# Mutating a nanobody against a bacterial NIPSNAP family protein

The nanobody (VHH) covers a surface of a bacterial NIPSNAP family protein made up of helices and a neighbouring strand. All structures and binding outcomes here come from computation, and none has been measured.

Target sequence: MLIDIRIYQCKSGMREEFFELYEKYGRGPQTRILGKPYSFVKSIEDPNEFILMWSYEDLADREAKRALMWDDPDWQEYVKHSKALGAVVSQYNKLVETV

Starting nanobody: EVQLLESGGGLVQPGGSLRLSCAASGRTDDVYQGGWFRQAPGKGREFVATIFSVTKKGYYGDSVKGRFTISRDNSKNTAYLQMNSLRAEDTAVYYCAAYPNQKLKTYGDGDDYYWGQGTQVTVSS

Structure prediction before any mutation:
């Protein structure tokens, strides 16, 4: 099982505002295409950081599903709102396998 | 910012071969993974192949496994897709993609990969 561990940094004071936007526009289309997240958590040591984790069968599965996500009109609508809000200022990820 | 320049597309007969190139320029230290997707008329984007810069291990979509080989020359910041035993169903616009290393100016999980302009591959007799 492949896990994509995605770590996001928000602009100071905007994490919860981003969560509201994501709940309204993003979670629906993303979970329809990618399934349930492996985990969705917020940092207790940094109030502007959160982590969203996705599981896939393998790397090919991840790339195929993300391509479907990019072409999805509801996801594209979320991206427009997210860009306008500007709450997320950086992201990095780790691609890992279960042992 | 990274810019991607694709080359090597064209018209080829079934059973033929083509080699695609994707040269990266700009902030190329921001790229840790590159790959190809393809899009046939009236279809969504299909994953073709990807490669990590460090390990140089290639991963392939099921429809091309065994026929296509992805490789990378880190000194030239260029990825290559060797396409052998081409079939009519391989006809598509091929887009190279590069995955950013850095997370500045991301807007959630939007389409924030770097994309090439696309190159047409046509497999026809």
């Amino acid at each position: 099982m492949l896990i994509d561990i995605r770590i996001y940094q928000c602009k100071s004071g905007m994490r919860e505002e981003f969560f509201e936007l994501y709940e309204k526009y993003g979670r629906g289309p993303q979970t329809r295409i990618l399934g349930k997240p492996y985990s969705f958590v917020k940092s207790i040591e940094d109030p502007n950081e959160f982590i969203l984790m996705w599981s896939y069968e393998d790397l090919a599965d991840r790339e195929a599903k993300r391509a479907l996500m990019w072409d999805d009109p509801d996801w594209q609508e979320y991206v427009k709102h997210s860009k306008a809000l500007g709450a997320v200022v950086s992201q990095y990820n780790k691609l890992v396998e279960t042992v | 910012e990274v810019q991607l320049l694709e080359s090597g597309g064209g018209l080829v007969q079934p059973g033929g071969s083509l080699r695609l190139s994707c040269a990266a320029s700009g902030r190329t230290d921001d790229v840790y993974q590159g790959g190809w997707f393809r899009q046939a008329p009236g279809k969504g984007r299909e994953f073709v192949a990807t490669i990590f810069s460090v390990t140089k291990k290639g991963y392939y979509g099921d429809s091309v496994k065994g026929r296509f080989t992805i490789s990378r020359d880190n000194s030239k910041n260029t990825a290559y897709l060797q396409m052998n035993s081409l079939r009519a169903e391989d006809t598509a616009v091929y887009y190279c993609a590069a995955y950013p290393n850095q997370k500045l100016k991301t807007y959630g999980d939007g389409d924030d990969y770097y994309w090439g302009q696309g190159t047409q591959v046509t497999v026809s007799s």

Residues are numbered sequentially along each chain, not by an antibody scheme. On the helical side, the starting binder's CDR2 meets target Leu59, while its framework and CDR3 cover target Glu63 and Trp70. Framework Arg45 forms a salt bridge with target Asp71, and CDR3 also reaches the target strand at Ser90 to Tyr92. Every mutation is in the binder, and each variant is built on and compared with the best design so far.

(1) With T50I and Y59N in CDR2, computed binding goes down. Both new side chains still touch target Leu59, and Ile50 also reaches target Glu63, but binder Arg45 loses its hydrogen bond to the backbone of target Asp71. A small, polar asparagine may cover the leucine less well than a tyrosine ring.

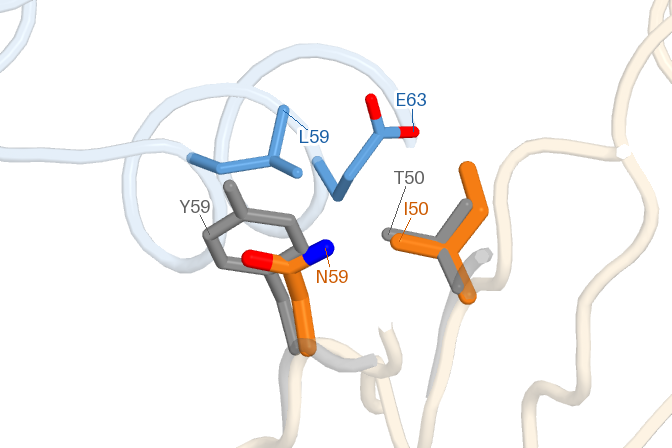
T50I and Y59N beside target Leu59 and Glu63, with old side chains in gray, new ones in orange and target residues in blue. In every panel, a dashed line is a polar contact in that particular model; the description keeps to bonds found in a majority of the models.

(2) F52Y in CDR2 and Y113D in CDR3 make the modelled interaction much weaker. Binder Phe52 lies against target Leu59 and Leu95, and binder Tyr113 against target Trp70. The variant cannot be placed reliably, so its contacts are unknown, but both mutations add polarity at hydrophobic contacts.

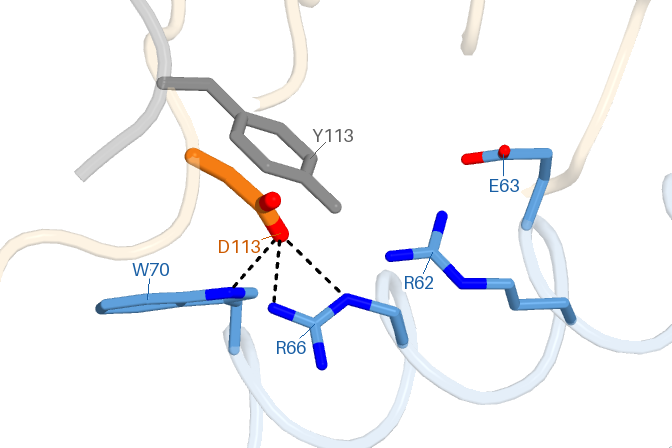
Y113D with target Arg62, Glu63, Arg66 and Trp70.

(3) G108N and D109R, both in CDR3, lower computed binding. Binder Asp109 hydrogen-bonds to target Tyr8 and the backbone of target Trp75, and rests against that tryptophan. Arg109 keeps none of this and, like Asn108, only grazes target Val79. The long, positive side chain probably fits poorly where the aspartate sat.

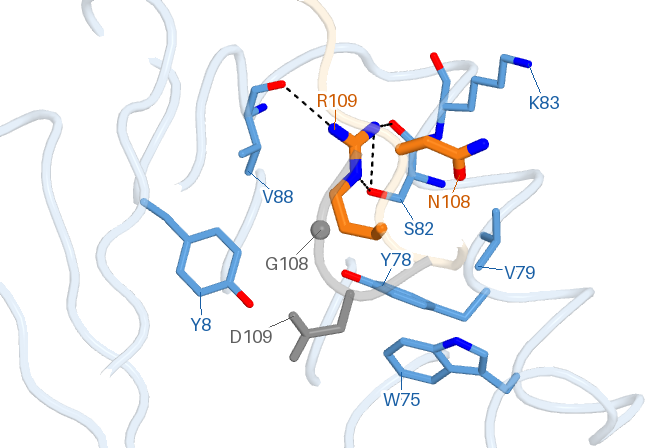
G108N and D109R with target Tyr8, Trp75, Val79 and Ser82.

(4) The modelled interaction gets weaker with T106S and Y113S in CDR3. Binder Thr106 contacts target Ser90 and Gln91, whereas Ser106 only brushes target Val89. Ser113 falls short of target Trp70. Both serines offer less nonpolar surface, which may explain the loss.

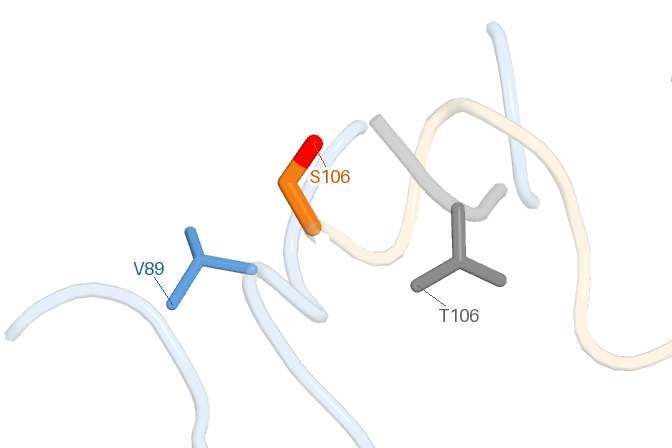
T106S near target Val89, with the earlier binder overlaid on the new pose.

(5) Y99A and Y113D in CDR3 send computed binding down. Binder Tyr99's hydrogen bond and packing with target Glu63 disappear, as does Tyr113's contact with target Trp70. The binder shifts, also losing the salt bridge between its Arg45 and target Asp71. This is the third weaker variant to replace Tyr113, suggesting that its ring matters, although it never changes alone.

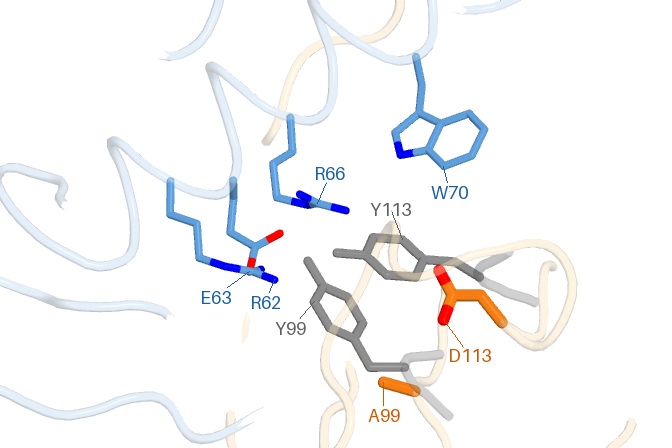
Y99A and Y113D with target Arg62, Glu63, Arg66 and Trp70.

(6) For Y59R in CDR2 with D111L in CDR3, computed binding drops sharply. The original residues touch target Leu59 and Trp70, respectively. Leucine might seem a good neighbour for tryptophan, but the variant has no dependable pose in which to check this.

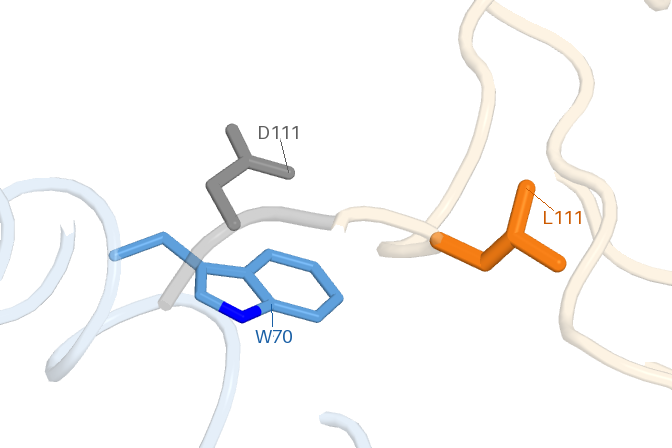
D111L near target Trp70, with the variant overlaid on the earlier pose.

(7) With Y99T and N101P in CDR3, computed binding goes up. Thr99 gives up the tyrosine's contacts with target Glu63, and Pro101 only skims target Gln91 to Asn93. Binder Asp112 replaces Asp111 against target Trp70. These contacts do not explain the gain, though proline may stiffen the loop in a useful shape. Both mutations are carried forward in the new best design so far.

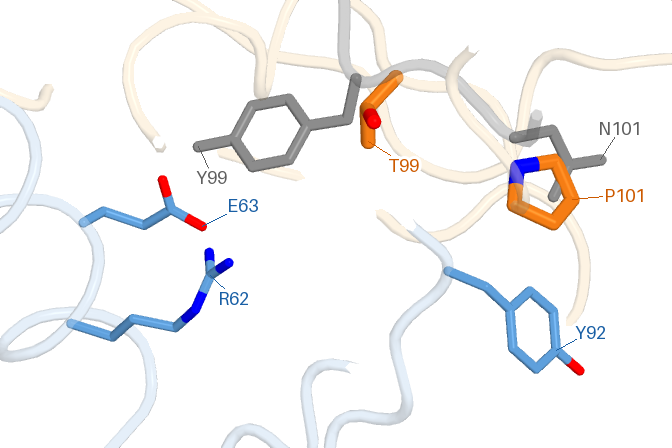
Y99T and N101P with target Arg62, Glu63 and Tyr92.

(8) G58T in CDR2 and G110D in CDR3 leave the modelled interaction far weaker. Thr58 makes no lasting contact. Where Gly110 hardly meets the target, Asp110 forms a salt bridge with target Arg6 and hydrogen bonds with Tyr8 and Gln30. However, binder Asp109 loses its own bonds to Arg6 and Tyr8, so one aspartate largely displaces another. Binder Phe37 also leaves target Trp70.

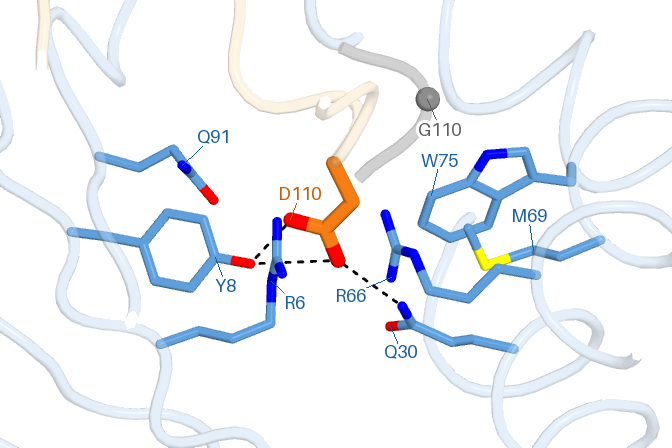
G110D with target Arg6, Tyr8, Gln30 and Arg66, the earlier binder overlaid on the new pose.

(9) Y59I in CDR2, with T106D and G110A in CDR3, brings a steep fall in computed binding. The mutations remove the ring on target Leu59, put a charge at the contact with target Gln91 and restrict a flexible glycine position. The pose is too uncertain to show which matters.

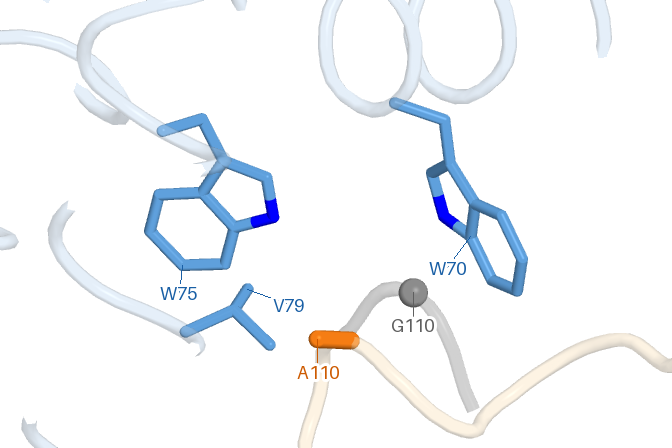
G110A with target Trp70, Trp75 and Val79.

(10) K105Y and G110D in CDR3 leave computed binding about the same. Tyr105 keeps the lysine's backbone hydrogen bond with target Val89 and adds packing on target Tyr8 and Val88 to Ser90. Asp110 again pairs with target Arg6, but binder Asp109 loses contacts with target Gln30 and Trp75, and Asp112 leaves target Trp70. Gains and losses may cancel, and neither mutation is kept. Since G110D is tolerated here, G58T becomes the likelier cause of the drop in variant 8.

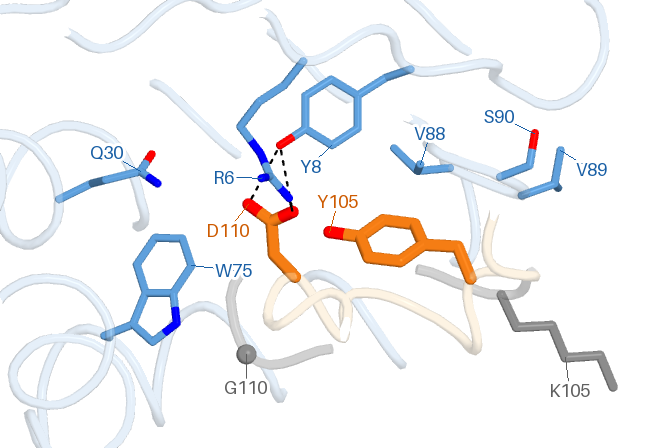
K105Y and G110D with target Arg6, Tyr8, Trp75 and Val88 to Ser90.

(11) The modelled interaction gets much weaker with Y59D in CDR2 and D112G in CDR3, and no reliable pose emerges. In the best design so far, binder Asp112 forms salt bridges with target Arg6, Arg62 and Arg66. Glycine cannot offset that cluster of positive charge, and Asp59 is a poor chemical match for target Leu59, so either could be responsible.

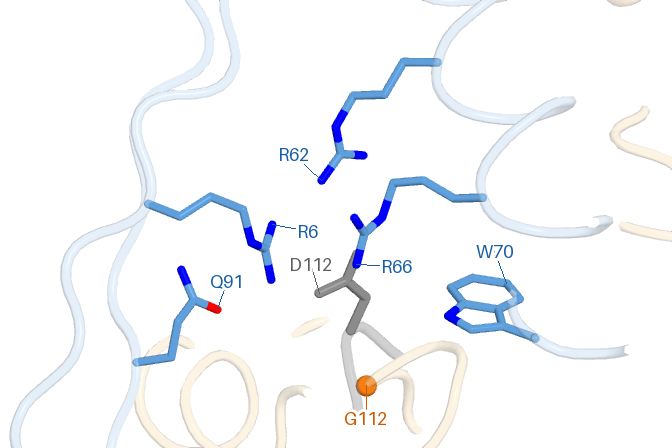
D112G with target Arg6, Arg62, Arg66 and Trp70, the variant overlaid on the earlier pose.

(12) F52W in CDR2 and G108Y in CDR3 cut computed binding sharply. Trp52 retains the contacts with target Leu59 and Leu95, and Tyr108 gains packing on target Ser82 and Lys83 and a hydrogen bond to the Ser82 backbone. Yet binder Phe37 and Arg45 both lose target Trp70, and the salt bridge to target Asp71 breaks. The added bulk may keep the framework from seating.

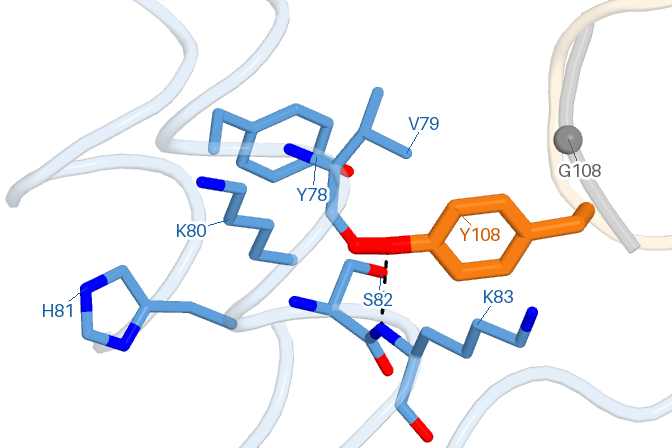
G108Y with target Tyr78 to Lys83, the earlier binder overlaid on the new pose.

(13) With T106V and D109G in CDR3, computed binding hardly moves. Neither new residue holds a contact. Thr106's packing on target Gln91 is gone, along with Asp109's salt bridges to target Arg6 and Arg66 and hydrogen bonds to Tyr8 and Gln30. That network appears dispensable, perhaps because burying a charge costs about as much as its bonds return. The mutations are not kept.

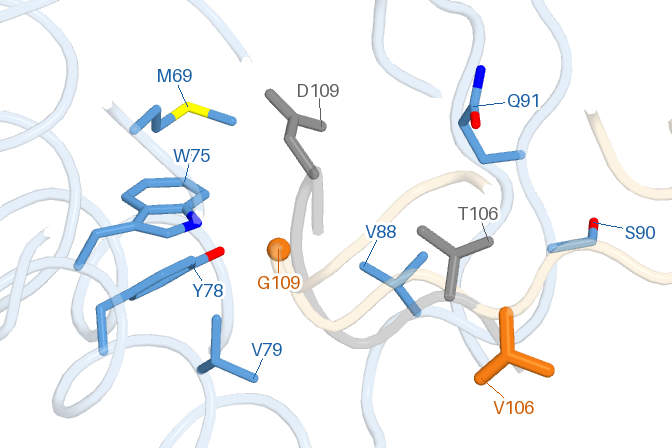
T106V and D109G with target Met69, Trp75, Ser90 and Gln91.

(14) Y59L in CDR2 and K103Q in CDR3 greatly weaken the modelled interaction, leaving the binder's position uncertain. Binder Lys103 bonds to target Gln91 through its backbone, which glutamine could also do. Suspicion therefore leans toward the loss of the ring on target Leu59, though this is not isolated.

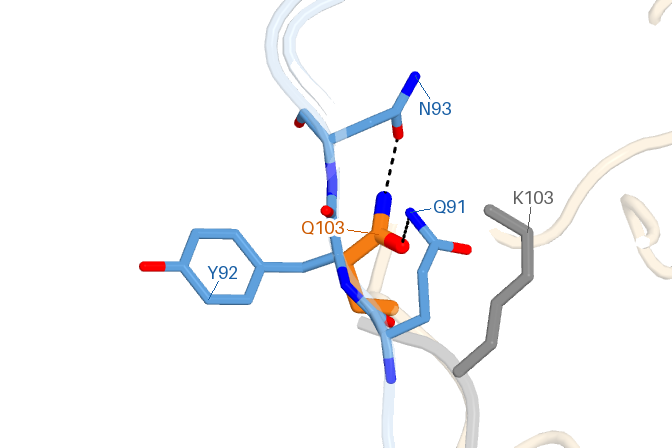
K103Q with target Gln91, Tyr92 and Asn93.

(15) Y107L and D112W in CDR3 take computed binding far down, without a trustworthy pose. Binder Tyr107 lies against target Ser82 and Lys83. Tryptophan at 112, like the earlier glycine, removes the charge facing the three target arginines, and it also adds bulk.

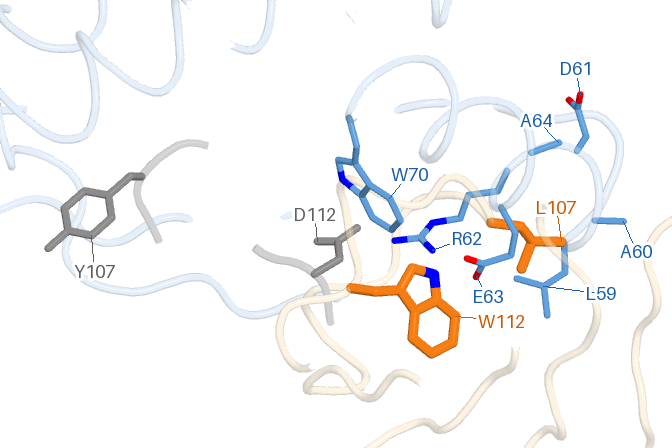
Y107L and D112W with target Leu59 to Ala64 and Trp70, the variant overlaid on the earlier pose.

(16) F52L in CDR2, with Y107P and G110D in CDR3, makes the modelled interaction stronger. Leu52 keeps target Leu59 but not Leu95, and Pro107 gives up target Ser82 and Lys83. Asp110 now only grazes target Gln91, while binder Asp109 loses target Arg6, Tyr8 and Gln30. Meanwhile, binder Phe47 gains contact with target Ala64, and binder Tyr59 with target Ala60. The smaller leucine and a rearranged CDR3 may let the binder settle against the helix, but no single mutation can be credited. All three are carried forward.

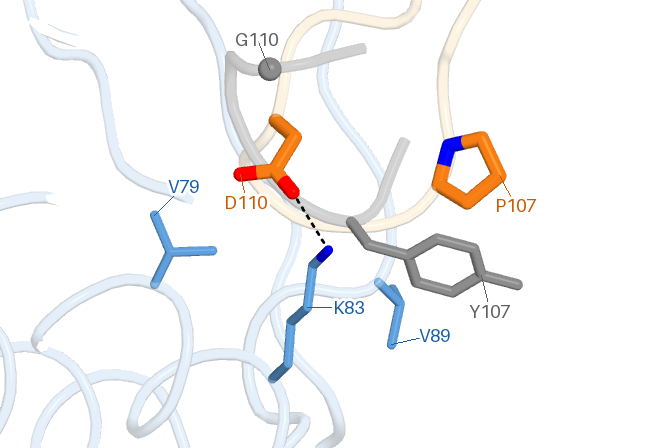
Y107P and G110D with target Val79, Lys83 and Val89, the earlier binder overlaid on the new pose.

(17) Computed binding falls steeply with Y59V in CDR2 and K105E and D109E in CDR3, and the pose becomes unreliable. Binder Asp109 is by now at the fringe of the interface. Losing Tyr59's cover of target Leu59 and Ala60, or reversing the charge of Lys105 beside target Ser90 and Gln91, seems the more likely cause.

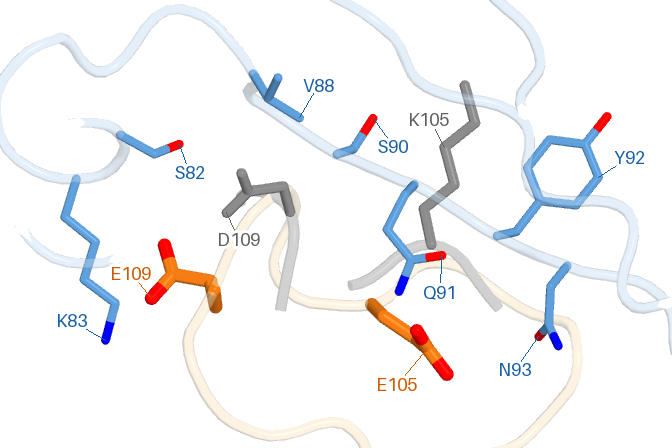
K105E and D109E with target Ser82, Lys83 and Ser90 to Asn93, the variant overlaid on the earlier pose.

(18) Q102R, K105Y and D109G in CDR3 leave the modelled interaction essentially unchanged. Arg102, like the glutamine, only brushes target Tyr92, and Gly109 gives up marginal contacts. Tyr105 lies on target Val89 and Ser90 in place of the lysine's Ser90 and Gln91, apparently an even exchange. None of the three is kept.

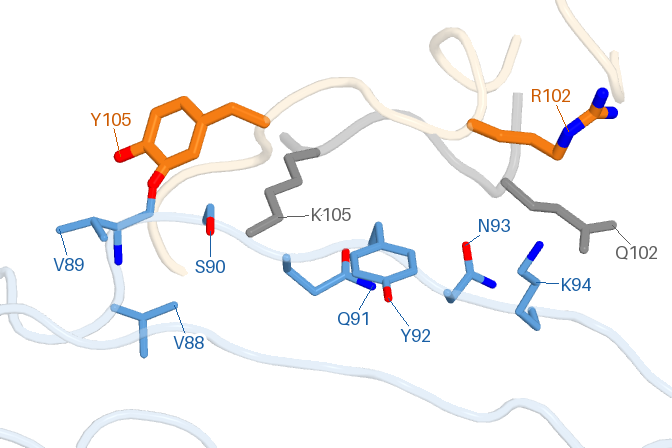
Q102R and K105Y with target Val88 to Lys94.

The best design overall is variant 16, which carries F52L, Y99T, N101P, Y107P and G110D. Its computed binding is far stronger than that of the start, and its interface is predicted with confidence.

Final nanobody: EVQLLESGGGLVQPGGSLRLSCAASGRTDDVYQGGWFRQAPGKGREFVATILSVTKKGYYGDSVKGRFTISRDNSKNTAYLQMNSLRAEDTAVYYCAATPPQKLKTPGDDDDYYWGQGTQVTVSS

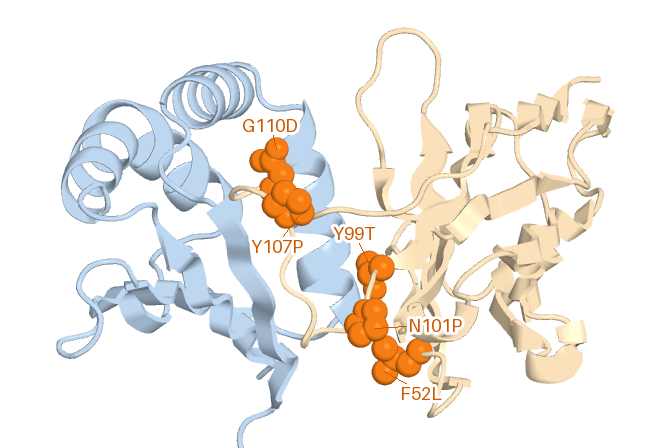
The whole final complex, with the target in pale blue, the binder in pale orange and side chains that differ from the start as orange spheres.

The predictions favor a binder seated on the target's helical surface from Leu59 to Asp71. Target Trp70 is covered by binder Phe37, Arg45, Tyr113 and Trp115, with Arg45 also pairing with target Asp71. Target Glu63 takes hydrogen bonds from binder Gln33 and Tyr113, and binder Phe47 lies across target Ala60, Glu63 and Ala64. Target Leu59 is surrounded by binder Gln33, Thr50, Leu52 and Tyr59. At the strand, binder position 105 accommodates lysine or tyrosine.

Because mutations always come in groups, preferences at single positions remain inferences. The predictions favor keeping tyrosine at binder positions 59 and 113 and aspartate at 112, since every variant replacing one of them does worse. They also favor a modest hydrophobic side chain at 52 and a CDR3 with prolines at 101 and 107. They disfavor small polar or charged replacements for the rings on target Leu59 and Trp70, and bulk that gains peripheral contacts while drawing the framework away from target Trp70 and Asp71.